Our starting design is a 90-residue minibinder, and it sits against a helix-turn-helix domain-containing protein from Intrasporangiaceae.

The target: MRKPDSLTDPTALRLARTRKGLTQHELARLIGVAGGERVSRWELGTSEPRPDVLVRLAAVLDVETAALLTPPARGQDLRRLRTLAGLSARQLADQAHLSLASVQRWEAGRLQHLPPETALVRIADAVKATPAAVADALNQSRRSTRDPLG

The starting binder: GLSSLLELMKNKAGGSFFYNMYLKNDDDDDDDDDDNLYTKVMDFFFENSSEEEIFELYKAAVSSIDDEEEKEIFAWDFDELYEEHLESQQ

Computed backbone of the complex, before any changes:
């Protein structure tokens, strides 16, 4: 069974791999992971590739990174923005010079107000988006936490 | 444990230590874990400290920050956590 709130689309990954004519082993070698078992778990939905691995998968499979993700139910939240940029939460925090604790809370929707403009700009630079898009994504994270089914 | 860390934070040197703990990125784990060390320490600190002790830690930490943007972001985040704490006591 796929994990709740999974961002990666296991079916999209399998389809992209089979269109390229690659076995799970061959794909694992091309992206630099230990073996096809990792790819098998991703395609079964029992685990997710890290964001940097996901970007490498997209490159090898000649698809957009977004094609390997489930469609957003209501729009882009912060986790989706940073995943498309190939960044873990720690990497985002490092690049934006922000606390990891803050980034994690904000992604979880644990904020009463939007962060200051300076924080929005720093996040936007890291994920290659606008500060307005980041603000919208943070508001989406709040809505996803409060009303996950919409 | 957390009690020993709380006493360290309340001492004169605690401001710089606290700010570094706030910024610290010592784990590569990508799991969404809301219970990181900083958050646990702040929850414990708010529960076990007077308003005066909280204000003194805030002042010490802010005074340890040279950069104005980082000071603004830290102050905002501190206020967010304290507001959340106050709401949890209702």
């Amino acid at each position: 069974m796929r994990k709740p709130d999974s961002l990666t689309d296991p079916t999209a990954l399998r389809l992209a791999r089979t269109r390229k004519g690659l076995t799970q082993h061959e794909l694992a070698r091309l992206i630099g992971v230990a073996g096809g078992e990792r790819v098998s778990r991703w395609e079964l939905g029992t685990s997710e590739p890290r964001p940097d691995v996901l970007v490498r998968l997209a490159a090898v499979l000649d698809v957009e990174t977004a094609a390997l993700l489930t469609p957003p139910a209501r729009g882009q939240d912060l986790r989706r923005l940073r995943t498309l940029a190939g960044l873990s939460a720690r990497q985002l925090a490092d690049q934006a010079h922000l606390s990891l604790a803050s980034v994690q809370r904000w992604e979880a929707g644990r904020l009463q107000h939007l962060p200051p403009e300076t924080a929005l700009v720093r996040i936007a630079d890291a994920v290659k988006a606008t500060p307005a898009a980041v603000a919208d994504a943070l508001n989406q994270s709040r809505r996803s936490t409060r009303d996950p089914l919409g | 444990g957390l009690s020993s860390l709380l006493e360290l934070m309340k001492n004169k040197a605690g401001g710089s230590f606290f700010y570094n703990m706030y910024l610290k990125n010592d784990d590569d784990d990508d799991d969404d874990d809301d219970d990181n060390l900083y958050t646990k320490v702040m929850d414990f600190f708010f529960e076990n400290s007077s308003e005066e002790e909280i204000f003194e830690l805030y002042k010490a930490a802010v005074s340890s920050i040279d950069d104005e943007e980082e000071k603004e972001i830290f102050a905002w985040d501190f206020d967010e956590l304290y507001e959340e704490h106050l709401e949890s006591q209702q």

The binder's fifth helix lies along the target's Arg105 and its loop from Arg110 to Pro116, while the second and third helices reach Ser99 and Ala101. Every structure and effect here is a model's prediction, unverified by experiment. Each design is compared with the baseline, the best so far. Swapped residues are always the binder's, and the partners they touch are the target's.

We begin with arginine in place of Tyr38, which rests on Ala101, and threonine in place of Asp77, which hydrogen-bonds to Ser102 and pairs with Arg105. Under these swaps, predicted binding is worse. No reliable placement emerges; losing the charge facing Arg105 may contribute.

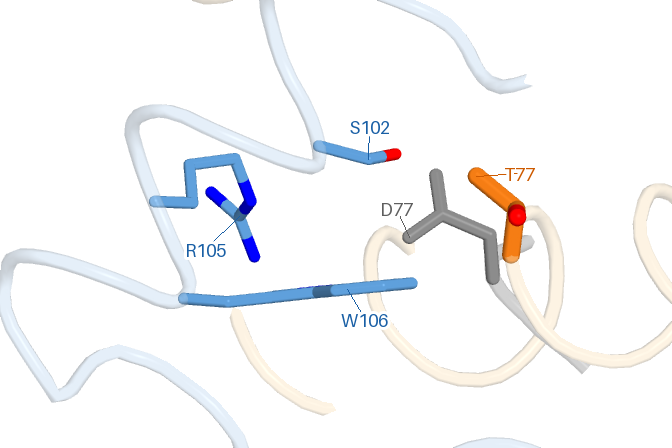
Threonine in place of Asp77 near Ser102 and Arg105, with the old side chain gray, the new orange and target residues blue. Dashes in these pictures mark polar contacts in a single prediction; some don't hold up in repeat predictions, and the text doesn't count them.

Next is asparagine in place of Thr39, which hydrogen-bonds to Arg105. Basically, this pushes predicted binding upward. Asparagine keeps the bond and also lies against the arginine, probably thanks to its longer reach. Asn39 joins the baseline.

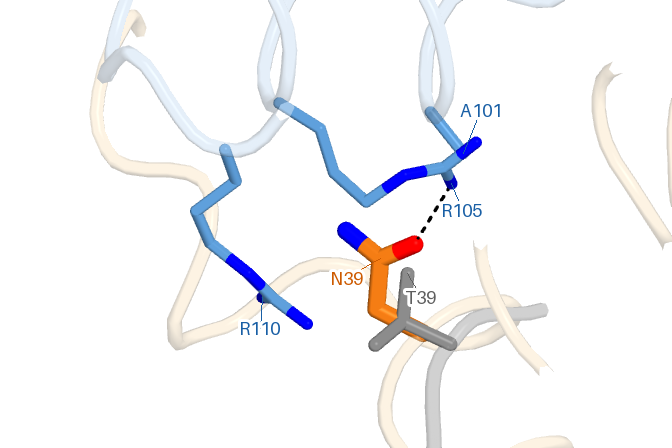
Asparagine in place of Thr39, with Ala101, Arg105 and Arg110.

Now take glutamine in place of Tyr22, which touches Ser99 and bonds to it through the backbone, and aspartate in place of Leu81, which leans on Arg105. The predicted affinity comes out far behind the baseline. The model cannot place this binder with confidence, and either swap could be responsible.

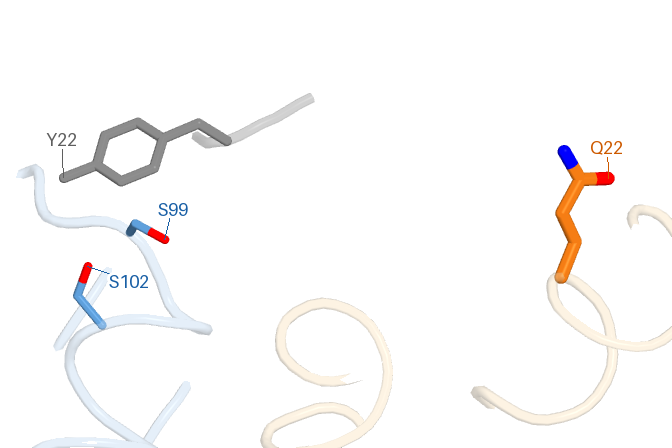
Glutamine in place of Tyr22, overlaid near Ser99 and Ser102.

In the binder's acidic loop, we put aspartate in place of Asn25, which contacts Leu100, and glutamate in place of Asp32, which grazes Gln104. Under this pair, modelled binding is worse. Asp25 makes a backbone bond to Arg90, but Glu32 finds no lasting partner. The binder's Tyr22 and Asn36 lose bonds to Ser99 and Gln104, suggesting a wider disturbance.

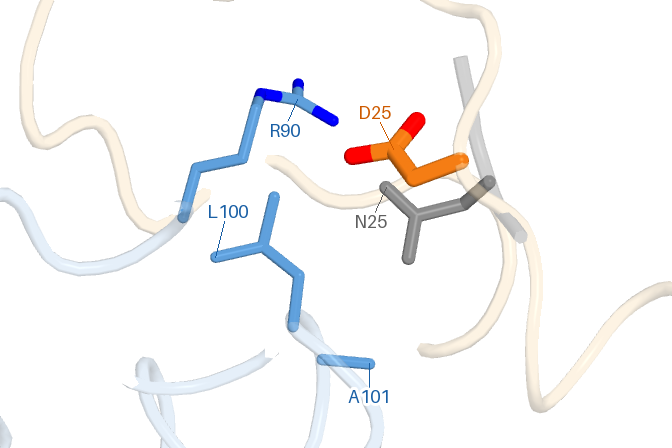
Aspartate in place of Asn25, with Arg90, Leu100 and Ala101.

Nearby goes glutamate in place of Asp29, which forms a salt bridge with Arg50. Basically, this moves predicted binding nowhere much. Glutamate holds no steady contact, so that bridge seems dispensable. We keep the baseline.

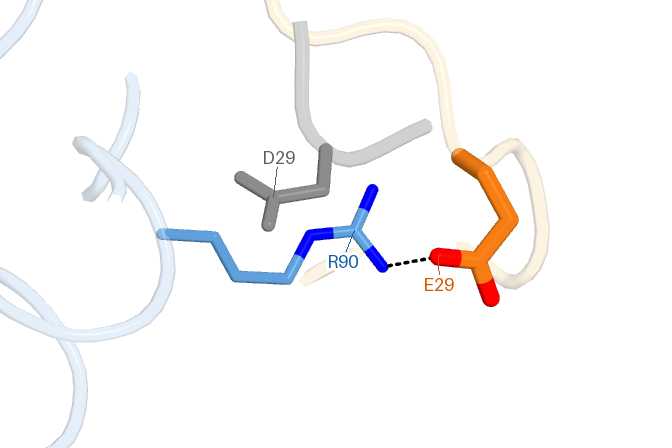
Glutamate in place of Asp29, overlaid near Arg90.

Then come glutamine in place of Leu23, which brushes Ser99, and tryptophan in place of Tyr38, over Ala101. The computed affinity comes out about even. Gln23 bonds to the His97 backbone, and tryptophan still covers Ala101, apparently doing tyrosine's job. Neither is kept.

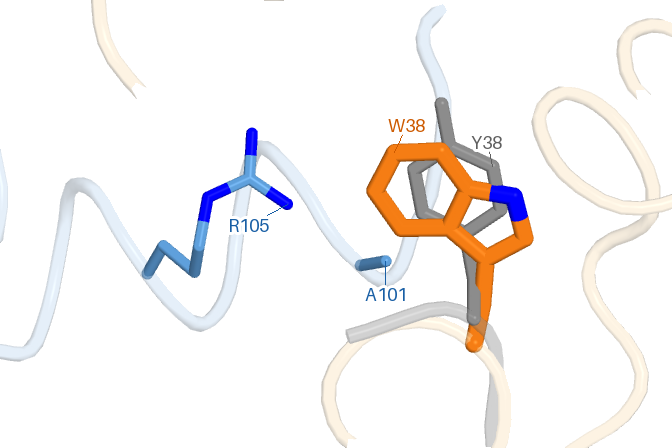
Tryptophan in place of Tyr38, with Ala101 and Arg105.

On the fifth helix, we try glutamine in place of Glu83, which lies against Gln112, and aspartate in place of Glu84, which pairs with Arg110. Under these swaps, expected binding is worse. Asp84 retains the salt bridge while Gln83 only skims Gln112, so the cost may lie at 83, though neither is tested alone.

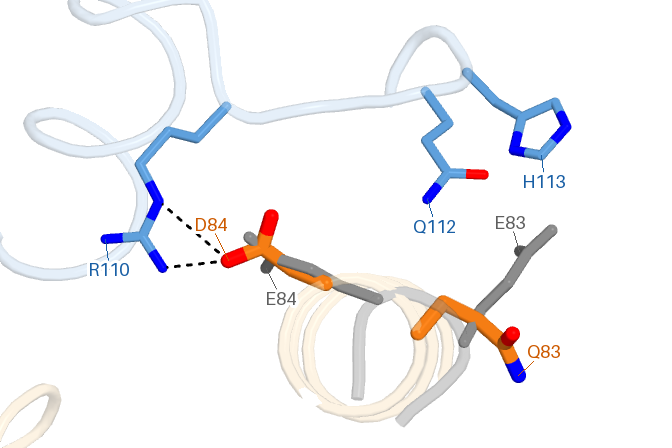
Glutamine in place of Glu83 and aspartate in place of Glu84, with Arg110, Gln112 and His113.

Next is leucine in place of Ile73, nestled against Leu98, Ala119 and Arg122, with glutamate in place of Asp77, the partner of Ser102 and Arg105. Basically, these push predicted binding sharply downward. No dependable pose remains. Both swaps preserve chemical character, so shape or length probably matters at one or both sites.

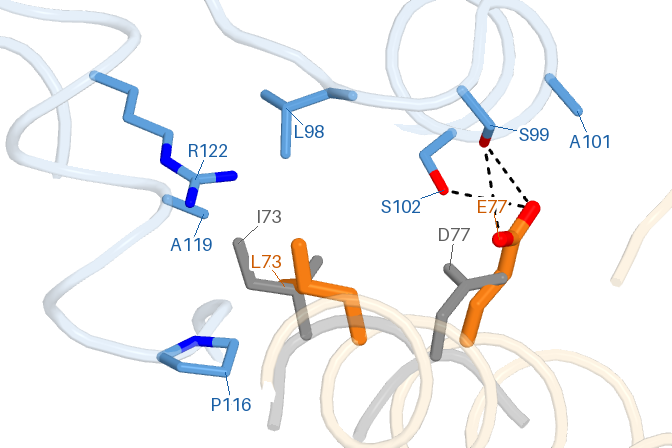
Leucine in place of Ile73 and glutamate in place of Asp77, with Leu98, Ser102, Ala119 and Arg122.

Consider glutamine in place of Tyr38, on Ala101, and asparagine in place of Glu69, which touches Thr118 and pairs with Arg122. The modelled affinity comes out behind. Gln38 hardly reaches Ala101, and Asn69 keeps Thr118 but loses the salt bridge. Either loss could account for it.

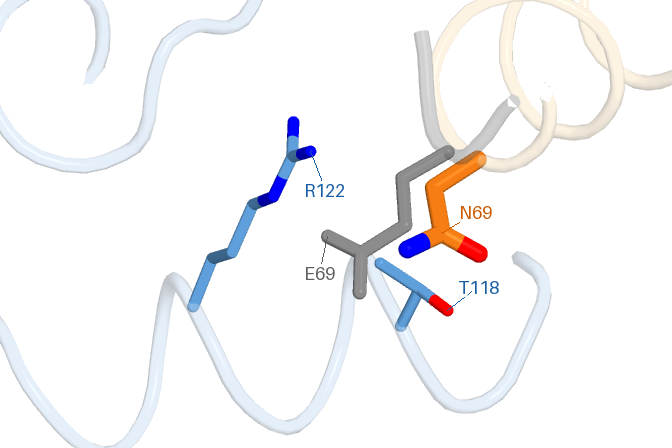
Asparagine in place of Glu69, with Thr118 and Arg122.

Now we put phenylalanine in place of Asn39, which lies against Arg105 and bonds to it. Under this swap, predicted binding is far worse. The binder has no convincing placement, plausibly because a bulky ring crowds the arginine and cannot supply that hydrogen bond.

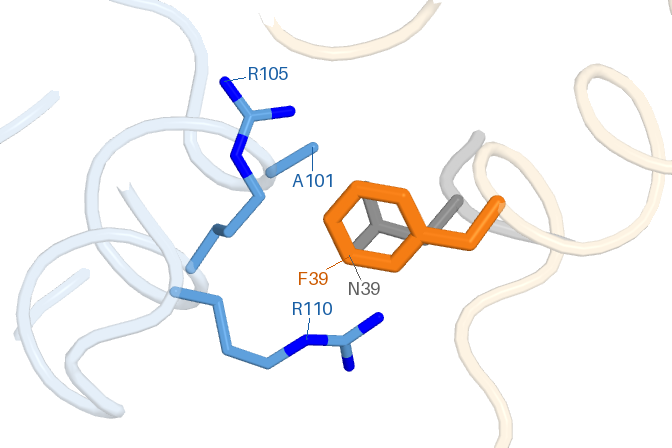
Phenylalanine in place of Asn39, with Ala101, Arg105 and Arg110.

This design has lysine in place of Ile73, against Leu98, Ala119 and Arg122, and lysine in place of Glu87, which grazes Gln112. Basically, the pair drives computed binding far downward. Again the pose is uncertain. Positive charge likely suits neither the greasy patch nor the arginines around it.

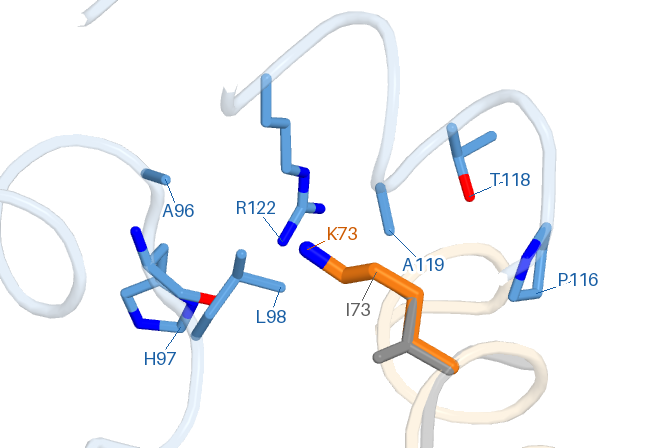
Lysine in place of Ile73, overlaid near Leu98, Ala119 and Arg122.

Next come arginine in place of Leu23, which brushes Ser99, and glutamine in place of Leu81, on Arg105. The predicted affinity comes out ahead. Arg23 bonds to the His97 backbone and lies across His97 and Leu98, while Gln81 stays on Arg105. Glutamine at 23 made that bond without an overall gain, so arginine's extra packing may help, though the swaps share the credit. Both enter the baseline.

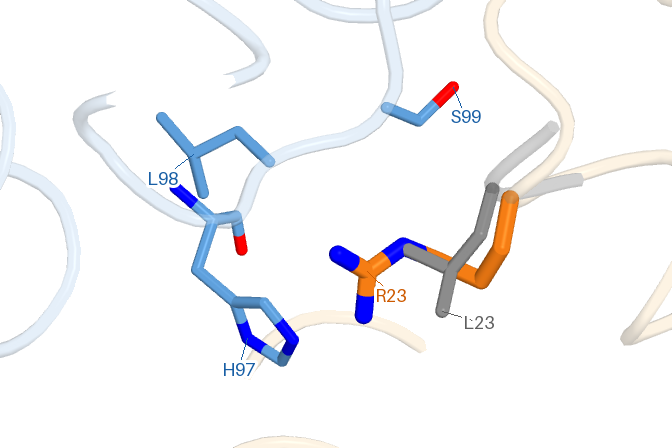
Arginine in place of Leu23, with His97, Leu98 and Ser99.

Now take arginine in place of Glu80, which touches Gln112 and His113 and bonds to their backbone and the histidine side chain. Under this swap, modelled binding is far worse. Arg80 merely rests on His113, the binder shifts, and its Tyr22 loses bonds to Ser99 and Ser102. Arginine presumably cannot replace a carboxylate as an acceptor for the loop's hydrogen bonds.

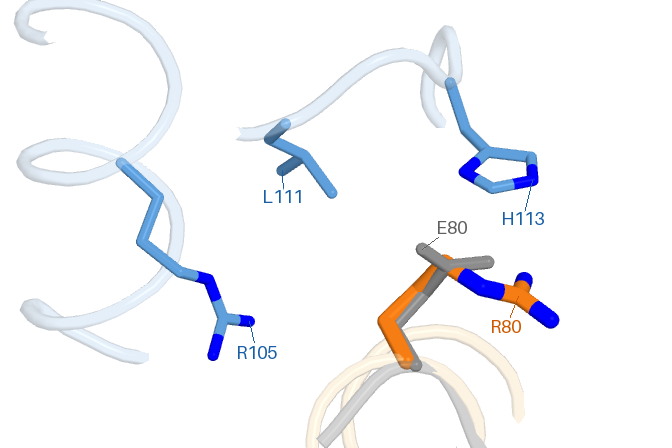
Arginine in place of Glu80, overlaid near Arg105, Leu111 and His113.

One turn along is proline in place of Glu84, the partner of Arg110. Basically, predicted binding stays about where it is. Proline gives up the salt bridge and touches Gln112, so the bridge appears optional. The baseline stands.

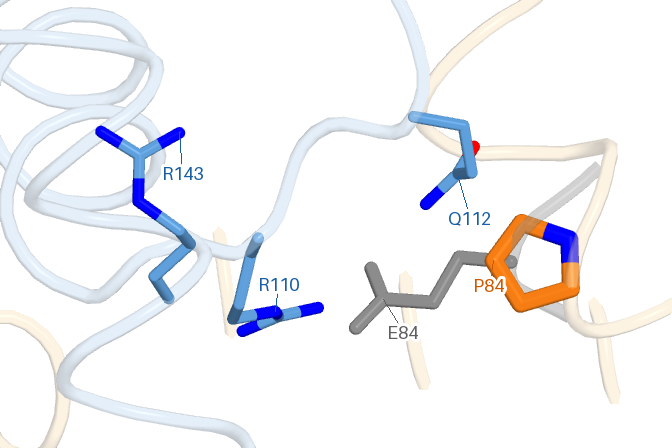
Proline in place of Glu84, with Arg110 and Gln112.

We then put glutamate in place of Asp27, which skims Arg90, and leucine in place of Glu80, bonded to Gln112 and His113. The expected affinity comes out behind. Glu27 changes little; Leu80 touches Leu111 and Gln112 but forms no hydrogen bonds, which is the likelier cost.

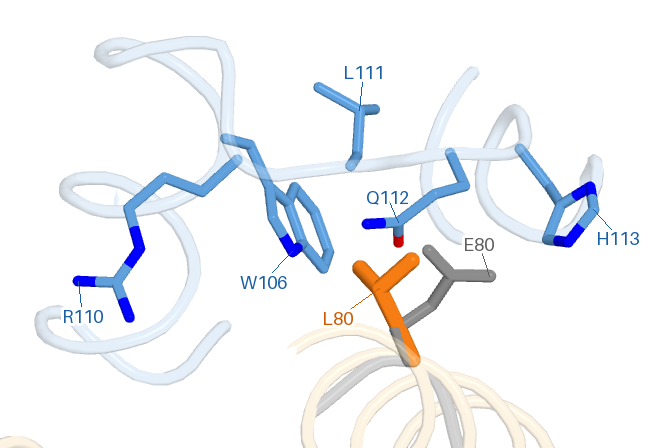
Leucine in place of Glu80, with Leu111, Gln112 and His113.

Here is tryptophan in place of Ile73, which now contacts Leu98 and Ala119. Under this swap, predicted binding is worse. The ring also reaches Trp106, Pro115 and Pro116, yet the binder's Tyr22, Arg23 and Glu69 lose contacts with Ser99, His97 and Thr118. Its bulk may wedge the surrounding interface apart.

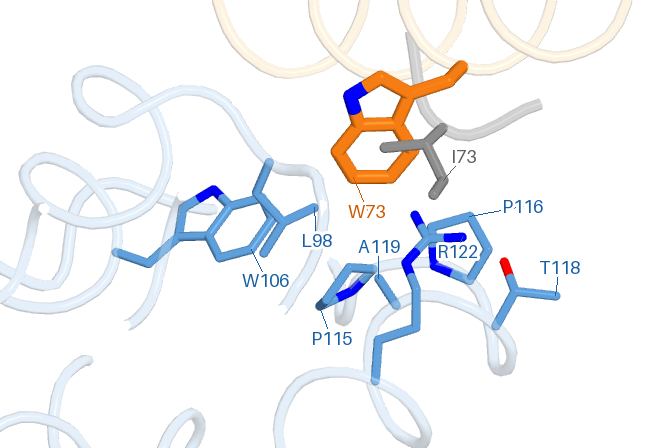
Tryptophan in place of Ile73, with Leu98, Trp106, Pro116 and Ala119.

Now take aspartate in place of both Glu80, bonded to Gln112 and His113, and Glu84, paired with Arg110. Basically, these push computed binding upward. Asp80 keeps the backbone bonds and gains Leu111, though it lets go of the histidine side chain, which the binder's Glu83 picks up. Asp84 keeps its bridge and bonds to Gln112. Shorter acids may fit this loop more snugly together, although Asp84 brought no gain when paired with Gln83. Both are kept.

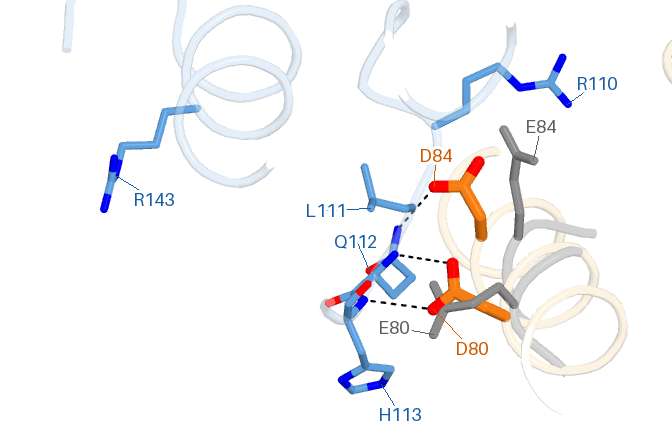
Aspartate in place of Glu80 and Glu84, with Arg110, Leu111, Gln112 and His113.

That design is the best overall, predicted to bind far better than the start, with a confidently modelled interface. It carries Arg23, Asn39, Asp80, Gln81 and Asp84.

Its sequence: GLSSLLELMKNKAGGSFFYNMYRKNDDDDDDDDDDNLYNKVMDFFFENSSEEEIFELYKAAVSSIDDEEEKEIFAWDFDDQYEDHLESQQ

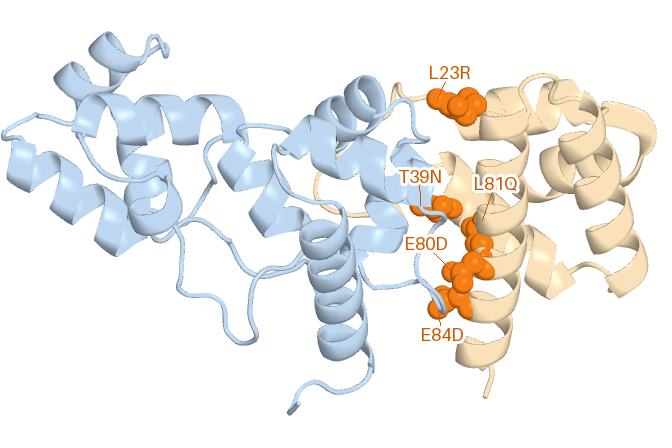
The final complex, with the target pale blue, the binder pale orange and the changed side chains as orange spheres.

So what does this target want? The predictions favor an acidic fifth helix, with the binder's Asp77 facing Ser102 and Arg105, a carboxylate at 80 gripping the backbone of Gln112 and His113, and Glu69 beside Arg122. Position 84 is more forgiving. Between the acids, they favor compact Ile73 on Leu98, and the binder's Trp76, never swapped, covers the target's Trp106 and the loop through Pro116.

Elsewhere on the binder, they favor a small polar side chain at 39 against Arg105, an aromatic at 38 over Ala101, Tyr22 at Ser99, and Arg23 reaching His97, in company with Gln81. They argue against positive charge at 80 and probably 73, leucine at 80, and large rings at 39 or 73, since touching more of this target does not always improve the predicted fit.